Substitutions in a nanobody against a bacterial DUF1844 protein

The surface covered by this nanobody was mostly one face of a helix in a bacterial DUF1844 domain-containing protein. Aromatic and aliphatic side chains lay in the middle of that face, with acidic ones toward either end and a lysine-bearing loop alongside.

The target sequence was: MVDEINEEKLFQILFLHLVYSFQNLAIMQLGKIVNPTTNKVEKDLVQAKNTIDILRMLREKTKGNLSKEESDLIEQVIYTLQLNYADEVEKESKENKESKESESTDEKQNS

The starting nanobody was: QVQLQESGGGLVQAGGSLRLSCAASGTLSSKYIAGWYRQAPGKEREFVAAILRSGSTLYADSVKGRFTISRDNAKNTVYLQMNSLKPEDTAVYYCAVINNNGGGGILDPYWGQGTQVTVSS

Modelled complex:
Amino acid sequence: MVDEINEEKLFQILFLHLVYSFQNLAIMQLGKIVNPTTNKVEKDLVQAKNTIDILRMLREKTKGNLSKEESDLIEQVIYTLQLNYADEVEKESKENKESKESESTDEKQNS
Amino acid sequence: QVQLQESGGGLVQAGGSLRLSCAASGTLSSKYIAGWYRQAPGKEREFVAAILRSGSTLYADSVKGRFTISRDNAKNTVYLQMNSLKPEDTAVYYCAVINNNGGGGILDPYWGQGTQVTVSS
């Protein structure tokens, strides 16, 4: 009984740390912080999406089994990451579109 | 510090409309991401709509075509126009703002206190 109570608190701490670890990984992959191993910003939106999807999977598999604190954290982390991901994806798309528009010939419309 | 104040919630008949407002006080960057989330009784908080730094918008499938998010940067206010409301839209609606571009830190959204929307049949 005492071992179960202590184990429950330990597992809550570990769950929060796991979520924070994936958040930090995703933030790095979004290009928001440097990779501490290479000391370079290494943006990789494909990997950022995969990391966010890992968090979404974790939320689904733990559904109904989280404390309010655990649930609030993983929801906030996922929603914040999803919005930052969408922002970065659109930023890339806009830069590509602007580059193409500056190169395109506006030729033709003369009918 | 940024503080968010939602308003415009209330009771409305199914098929009706409401417009939610989220006024930000304090210092915001000239470009921020804003969003609306909702939480129904006994359910987890879910995404409703977002407006990106560029002004582009995203919507949950359940609200596409019925809800419109907009932003007035001069007033630091985010709006959610909700049309064709259904009883399933009944929830507490929360505004969130991501003010930092995140240059080496953890991204911390600001949240409002929420405003109740109740849609009666």
């Amino acid at each position: 009984m005492v071992d179960e109570i202590n184990e429950e608190k330990l597992f809550q701490i570990l769950f929060l740390h796991l979520v924070y670890s994936f958040q930090n990984l995703a933030i790095m992959q979004l290009g928001k912080i440097v990779n501490p191993t290479t000391n370079k910003v290494e943006k990789d939106l494909v990997q950022a999406k995969n990391t966010i999807d890992i968090l979404r999977m974790l939320r689904e598999k733990t559904k109904g089994n989280l404390s309010k604190e655990e649930s609030d954290l993983i929801e906030q982390v996922i929603y914040t990451l999803q919005l930052n991901y969408a922002d970065e994806v659109e930023k890339e798309s806009k830069e590509n579109k602007e580059s193409k528009e500056s190169e395109s010939t506006d030729e033709k419309q003369n009918s | 510090q940024v503080q968010l104040q939602e308003s415009g919630g209330g009771l409305v008949q199914a098929g009706g409309s409401l417009r939610l407002s989220c006024a930000a006080s304090g210092t915001l960057s000239s470009k921020y991401i804003a969003g609306w989330y909702r939480q129904a009784p006994g359910k987890e908080r879910e995404f409703v709509a977002a407006i990106l730094r560029s002004g582009s918008t995203l919507y949950a499938d359940s609200v596409k075509g019925r809800f419109t998010i907009s932003r007035d940067n001069a007033k630091n206010t985010v709006y959610l126009q909700m049309n064709s409301l259904k009883p399933e839209d009944t929830a507490v609606y929360y505004c969130a703002v991501i003010n930092n571009n995140g240059g080496g830190g953890i991204l911390d959204p600001y949240w409002g206190q929420g405003t109740q929307v109740t849609v009666s049949s």

Residues are numbered sequentially along each chain, without an antibody numbering scheme. All structures and outcomes here are predictions from a structural model, plausible but untested by experiment.

At the outset, the nanobody's CDR1 and CDR3 rested on the target's Thr80, Leu83 and Asn84, its CDR2 met Ala86, Asp87 and Glu90, and its framework lay against Tyr79. Each variant was made from the best design up to that point, the baseline, and compared with it.

With asparagine in place of Pro109 in CDR3, the modelled interface improved. The proline had only grazed the target's Gln76 and Thr80, whereas the asparagine packed against Thr80. The binder's Arg45 also gained a salt bridge to the target's Asp72, although its Leu107 left Asn84. A more flexible, polar residue may have settled better beside the threonine. This variant became the baseline.

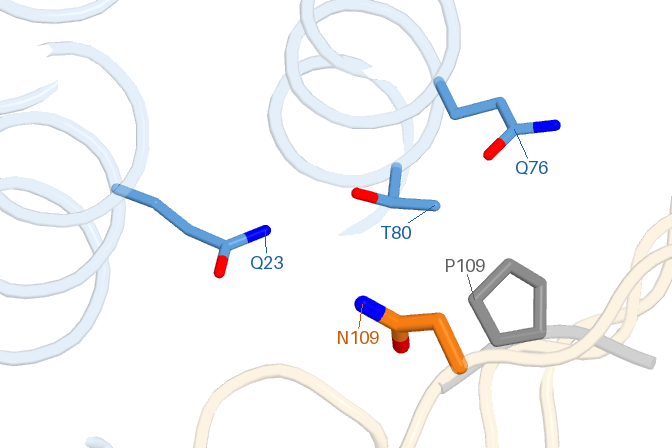
Asparagine (new side chain, orange) in place of Pro109 (old side chain, gray), with the target's Gln23, Gln76 and Thr80 in blue. Dashes in these pictures mark polar contacts in a single prediction; the text counts only contacts that most of the models share.

Tyrosine in place of Ile33 in CDR1 made predicted affinity much lower. The isoleucine had sat against the target's Leu83, Asn84 and Asp87, and with tyrosine the model found no convincing way to dock the nanobody. The ring was probably too large for a spot so close to the helix.

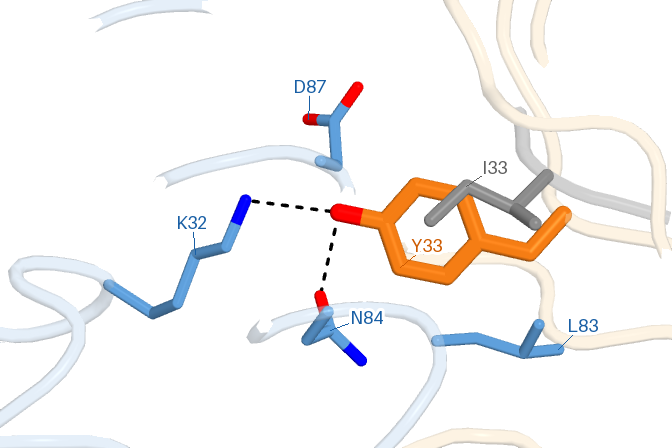
Tyrosine in place of Ile33, with the target's Lys32, Leu83, Asn84 and Asp87.

The next variant combined tyrosine in place of Gly35 in CDR1 with two CDR3 substitutions, tyrosine in place of Gly102 and threonine in place of Asn109. Predicted affinity decreased. Where Gly35 had hardly reached the target's Tyr79, the new ring packed on Tyr79 and Leu83 and hydrogen-bonded to Gln76. Position 102 made no lasting contact in either form, and Thr109 only brushed Thr80. Added contacts thus did not ensure a gain, though no single substitution could be blamed.

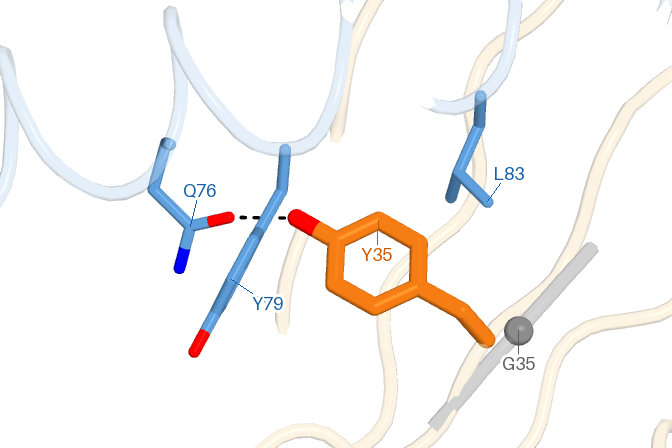
Tyrosine in place of Gly35, with the target's Gln76, Tyr79 and Leu83.

Glycine in place of Asn100 in CDR3 increased predicted affinity. The asparagine had only skimmed the target's Lys32, and the glycine had no stable contact, but its neighbors gained some. The binder's Ile98 packed on Asn84, while Asn101 and Ile106 formed backbone hydrogen bonds with Lys32 and Gln23, respectively. Glycine allows backbone angles that other residues resist, which may have let the loop fit more closely. It was carried forward alongside Asn109.

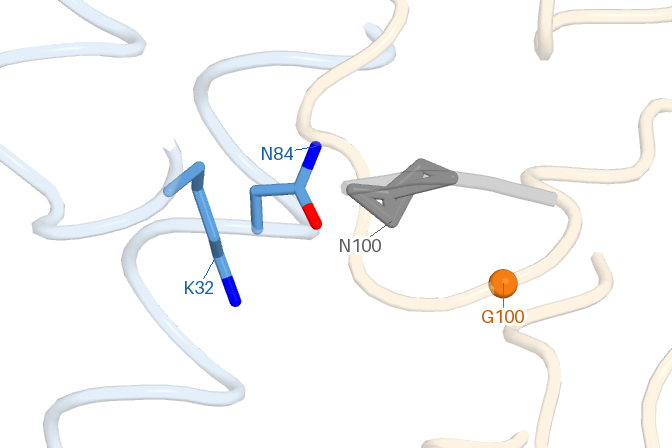
Glycine in place of Asn100, with the target's Lys32 and Asn84.

With serine in place of Ile33, the modelled interface deteriorated sharply. The serine hydrogen-bonded to the target's Asp87 but gave up the isoleucine's packing on Leu83 and Asp87. The nanobody shifted, making some new contacts while losing hydrogen bonds from its Arg53 to Asn84 and from its Asn101 to Lys32. The new polar bond apparently could not make up for leaving Leu83 less covered.

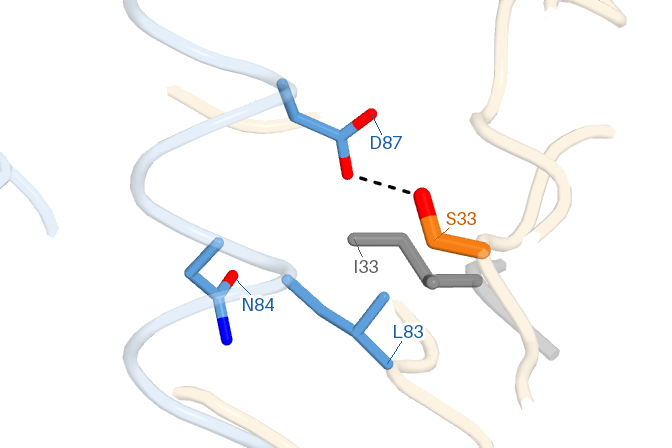
Serine in place of Ile33, with the target's Leu83, Asn84 and Asp87.

Serine in place of Ile33 then appeared together with lysine in place of Leu58 in CDR2 and methionine in place of Ala96 in CDR3. This combination was computed to be favorable. Ser33 again bonded to the target's Asp87, and now also packed on Leu83. Met96 reached Leu83 as well, where the alanine had merely brushed Tyr79, while position 58 stayed at the fringe of Ala86. The pose moved, trading some framework contacts with Glu75 and Tyr79 for contacts from the binder's Glu44 to Arg59 and Lys63, including a salt bridge to Arg59.

Since serine alone had been unfavorable, its effect depended on its companions. Methionine plausibly supplied the hydrophobic cover that isoleucine had given, but it was never tested apart from the lysine. All three substitutions entered the baseline.

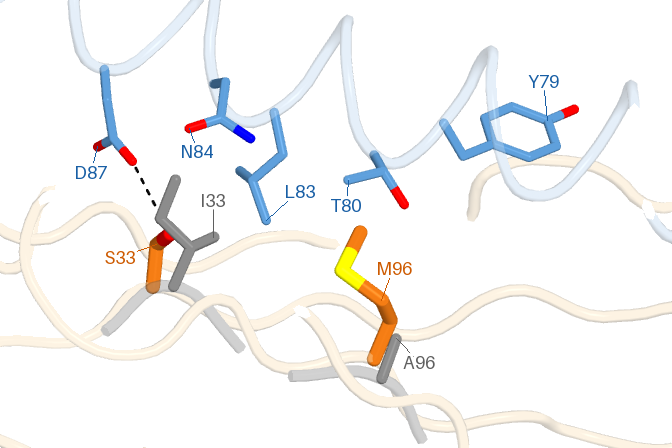
Serine in place of Ile33 and methionine in place of Ala96, with the target's Tyr79, Thr80, Leu83, Asn84 and Asp87.

Leucine in place of Ile98 in CDR3 left predicted affinity about the same. It kept the packing on the target's Leu83 and Asn84 but not on Thr80, and the binder's Arg45 lost a backbone hydrogen bond to Arg59. Either aliphatic shape seemed adequate, and isoleucine stayed.

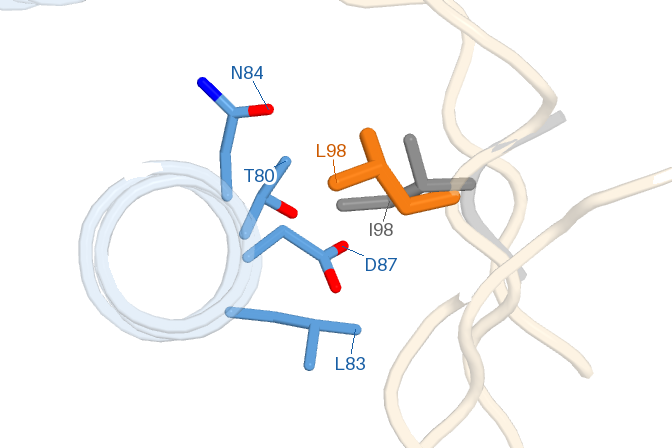
Leucine in place of Ile98, with the target's Thr80, Leu83, Asn84 and Asp87.

Three CDR2 substitutions came together: tyrosine in place of Leu52, asparagine in place of Ser54 and arginine in place of Ser56. Predicted affinity decreased steeply. The leucine had packed on the target's Ala86, Asp87 and Glu90, and both serines had hydrogen-bonded to Glu90. No reliable pose remained. Arginine might seem a natural partner for glutamate, but three larger side chains may have overfilled this close-fitting patch.

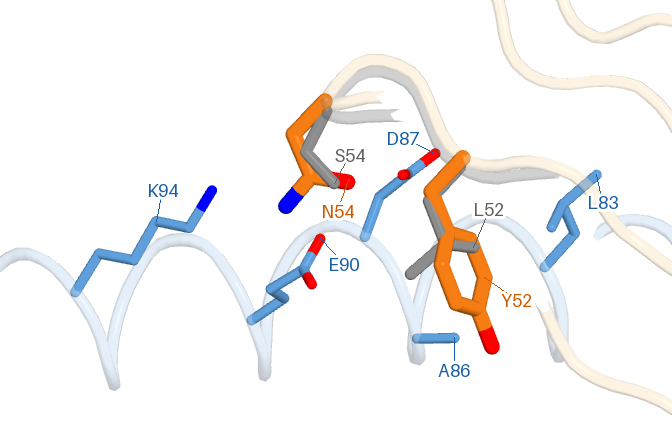
Tyrosine in place of Leu52 and asparagine in place of Ser54, overlaid on the baseline pose, with the target's Leu83, Ala86, Asp87, Glu90 and Lys94.

Histidine in place of Leu52, on its own, was computed to be strongly unfavorable. The model could no longer place the nanobody with confidence. A flat, polar ring was presumably a poor substitute for leucine against the target's Ala86 and the carbon portions of Asp87 and Glu90.

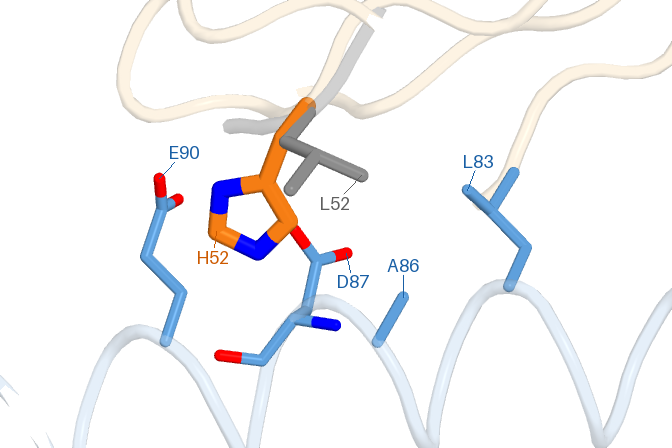
Histidine in place of Leu52, overlaid on the baseline pose, with the target's Leu83, Ala86, Asp87 and Glu90.

With threonine in place of Leu52, predicted affinity was far lower too, and the docking was again uncertain. Threonine is smaller than leucine, so excess bulk could not be the whole explanation at this position. The patch seemed to need leucine's reach and nonpolar shape.

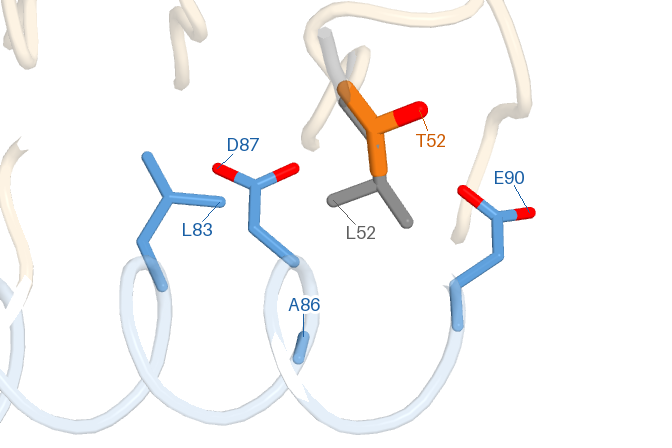
Threonine in place of Leu52, overlaid on the baseline pose, with the target's Leu83, Ala86, Asp87 and Glu90.

Isoleucine in place of Ser54 decreased predicted affinity. A hydrogen bond to the target's Glu90 became simple packing. The binder's Lys58 gained a salt bridge to that glutamate, while its Glu44 stopped packing on Arg59. The carboxylate was probably better served by a nearby hydroxyl than by a hydrocarbon, even with a lysine arriving.

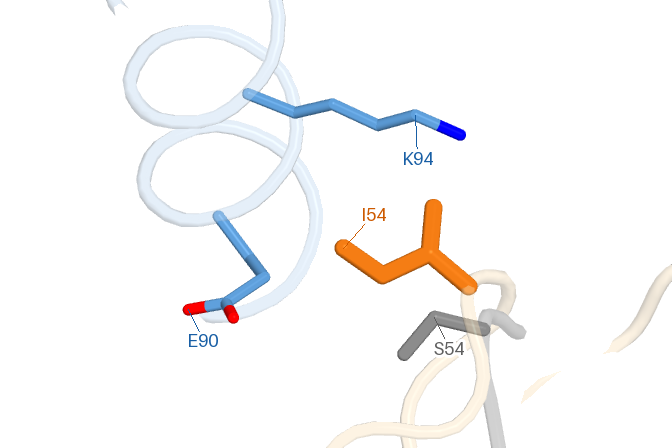
Isoleucine in place of Ser54, with the target's Glu90 and Lys94.

When aspartate stood in place of Gly35, the modelled interface deteriorated severely. The glycine had been just within reach of the target's Leu83, and the variant yielded no trustworthy pose. Burying a charge near Leu83 and Tyr79 would be costly, and there may have been little room for a side chain.

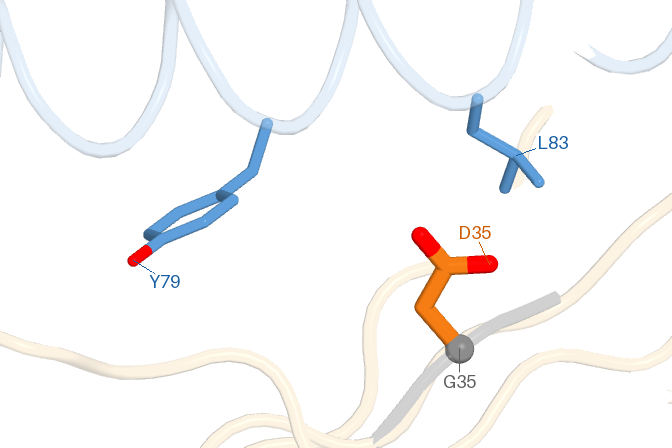
Aspartate in place of Gly35, overlaid on the baseline pose, with the target's Tyr79 and Leu83.

Glutamine in place of Gly103 in CDR3 made no appreciable difference to predicted affinity. The glycine had grazed the target's Lys32, and the glutamine did little more, brushing Gly31 as well. This position appeared peripheral, and the glycine was kept.

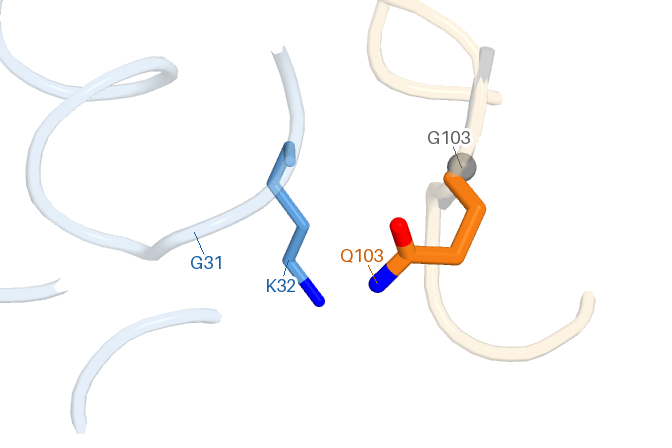
Glutamine in place of Gly103, with the target's Gly31 and Lys32.

Tryptophan in place of Arg53 in CDR2 was computed to be unfavorable. The arginine had formed a salt bridge with the target's Asp87, despite lying near the positive Lys32. Tryptophan kept the packing and backbone hydrogen bonding at Asp87 and reached Lys91, but could not pair with the charge. The binder's Leu52 also lost touch with Asp87, and its Ile98 with Thr80. The salt bridge and neighboring packing seemed to be worth more than relief from repulsion.

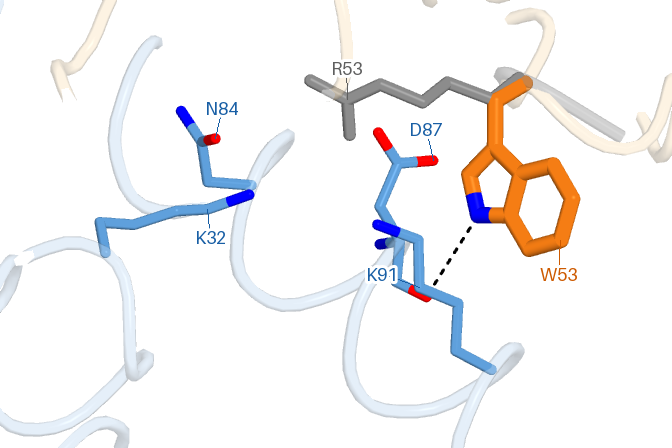
Tryptophan in place of Arg53, with the target's Lys32, Asn84, Asp87 and Lys91.

Predicted affinity was much lower with histidine in place of Ser33. The ring packed on the target's Leu83 and Asp87, and hydrogen-bonded to Asn84 instead of Asp87. The nanobody moved, bringing its CDR2 onto Leu83 and pulling its Glu44 away from Arg59 and Lys63. As with tyrosine, a ring here probably did not fit the existing arrangement.

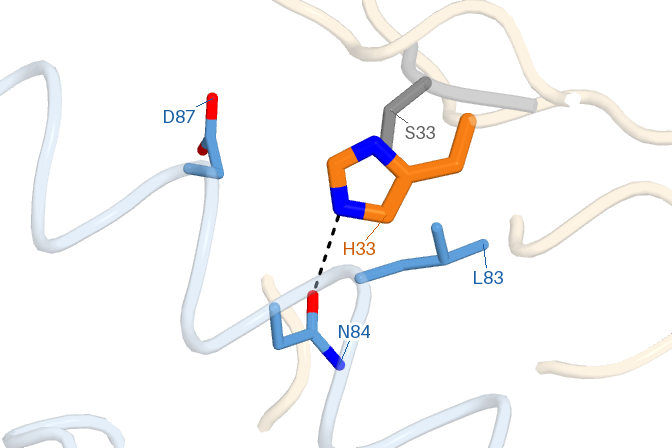
Histidine in place of Ser33, with the target's Leu83, Asn84 and Asp87.

With arginine in place of Gly102, the modelled interface was essentially unchanged. Neither residue held a contact with the target, so the added charge likely faced solvent. The baseline stayed as it was.

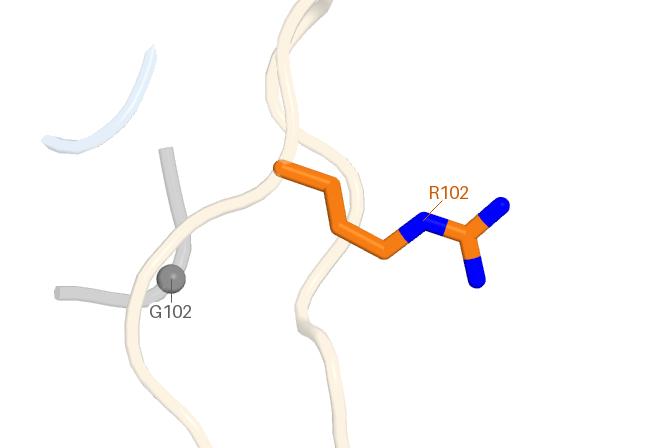
Arginine in place of Gly102, with the baseline overlaid on the variant's pose and no target residue near enough to draw.

Valine in place of Leu107 in CDR3 was computed to be roughly neutral and was not adopted. The shorter side chain lost the packing on the target's Ile27 and Thr80, and the binder's Arg53 lost its salt bridge to Asp87. The contacts did not explain why this cost so little, and they cautioned against attributing the tryptophan result to that salt bridge alone.

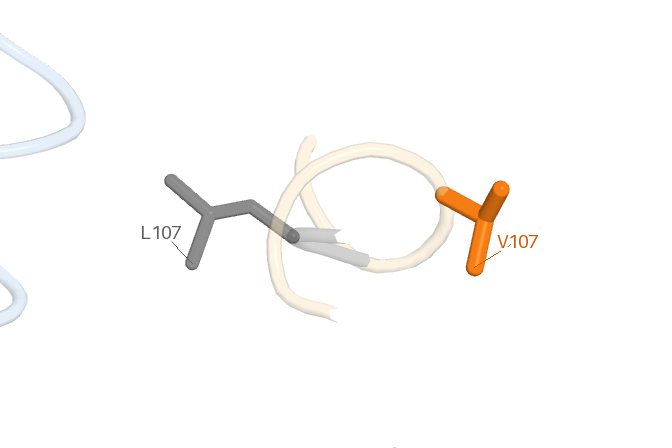
Valine in place of Leu107, with the baseline overlaid on the variant's pose and no target residue near enough to draw.

Proline in place of Leu52 brought a large decrease in predicted affinity. The leucine's packing on the target's Ala86, Asp87 and Glu90 gave way to an unresolved binding mode. Proline is nonpolar, but it lacks leucine's reach and may also have distorted the CDR2 backbone.

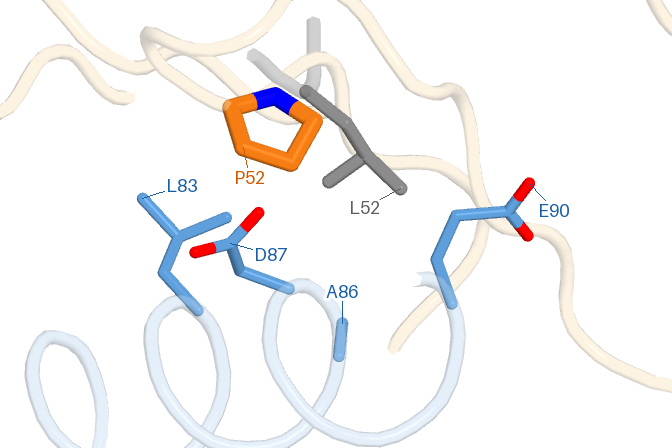
Proline in place of Leu52, with the target's Leu83, Ala86, Asp87 and Glu90.

Aspartate in place of Ser33 was computed to be highly unfavorable. The serine had touched the target's Leu83 and hydrogen-bonded to Asp87, and no dependable pose emerged without it. Aspartate would set one negative charge against another, right beside a hydrophobic residue.

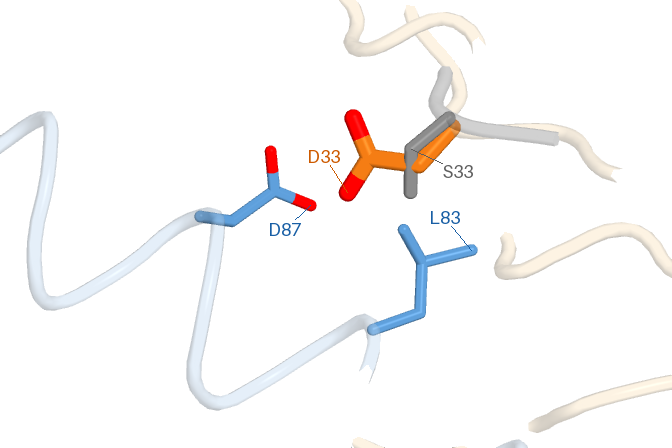
Aspartate in place of Ser33, overlaid on the baseline pose, with the target's Leu83 and Asp87.

The best design overall carried Ser33, Lys58, Met96, Gly100 and Asn109. Its predicted affinity was much higher than that of the starting nanobody, although its modelled interface was only moderately certain.

Its sequence was: QVQLQESGGGLVQAGGSLRLSCAASGTLSSKYSAGWYRQAPGKEREFVAAILRSGSTKYADSVKGRFTISRDNAKNTVYLQMNSLKPEDTAVYYCMVINGNGGGGILDNYWGQGTQVTVSS

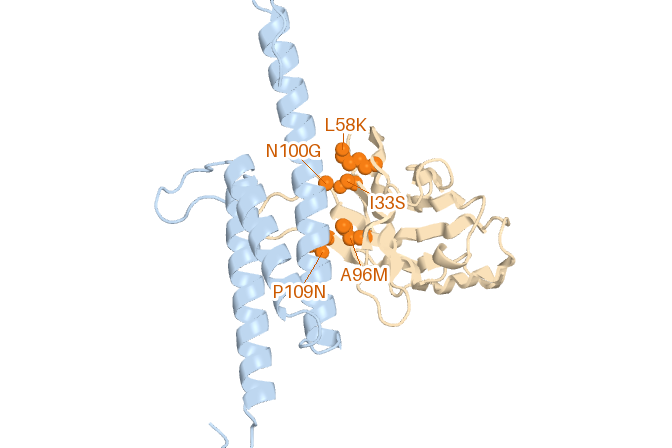
The final complex, with the target in pale blue, the nanobody in pale orange and side chains that differ from the start as orange spheres.

Taken together, the predictions favored hydrophobic cover for the target's Leu83, provided here by the binder's Met96 and an aliphatic residue at 98. Around the target's Ala86, Asp87 and Glu90, they favored leucine at binder position 52, arginine at 53 and a small hydrogen-bond donor at 54, with Ser56 also bonding to Glu90. Serine at 33 was favorable only in company with Met96 and Lys58. In CDR3, glycine at 100 and asparagine at 109 helped, while 102, 103 and 107 tolerated the single substitutions tried. The framework's Tyr37, Arg45 and Trp111 covered the target's Tyr79, and its Glu44 paired with Arg59 and Lys63, though none of these framework residues was varied. The predictions argued against rings at binder position 33, acids at 33 or 35, hydrophobic replacements for the polar residues at 53 and 54, and every alternative tried for Leu52.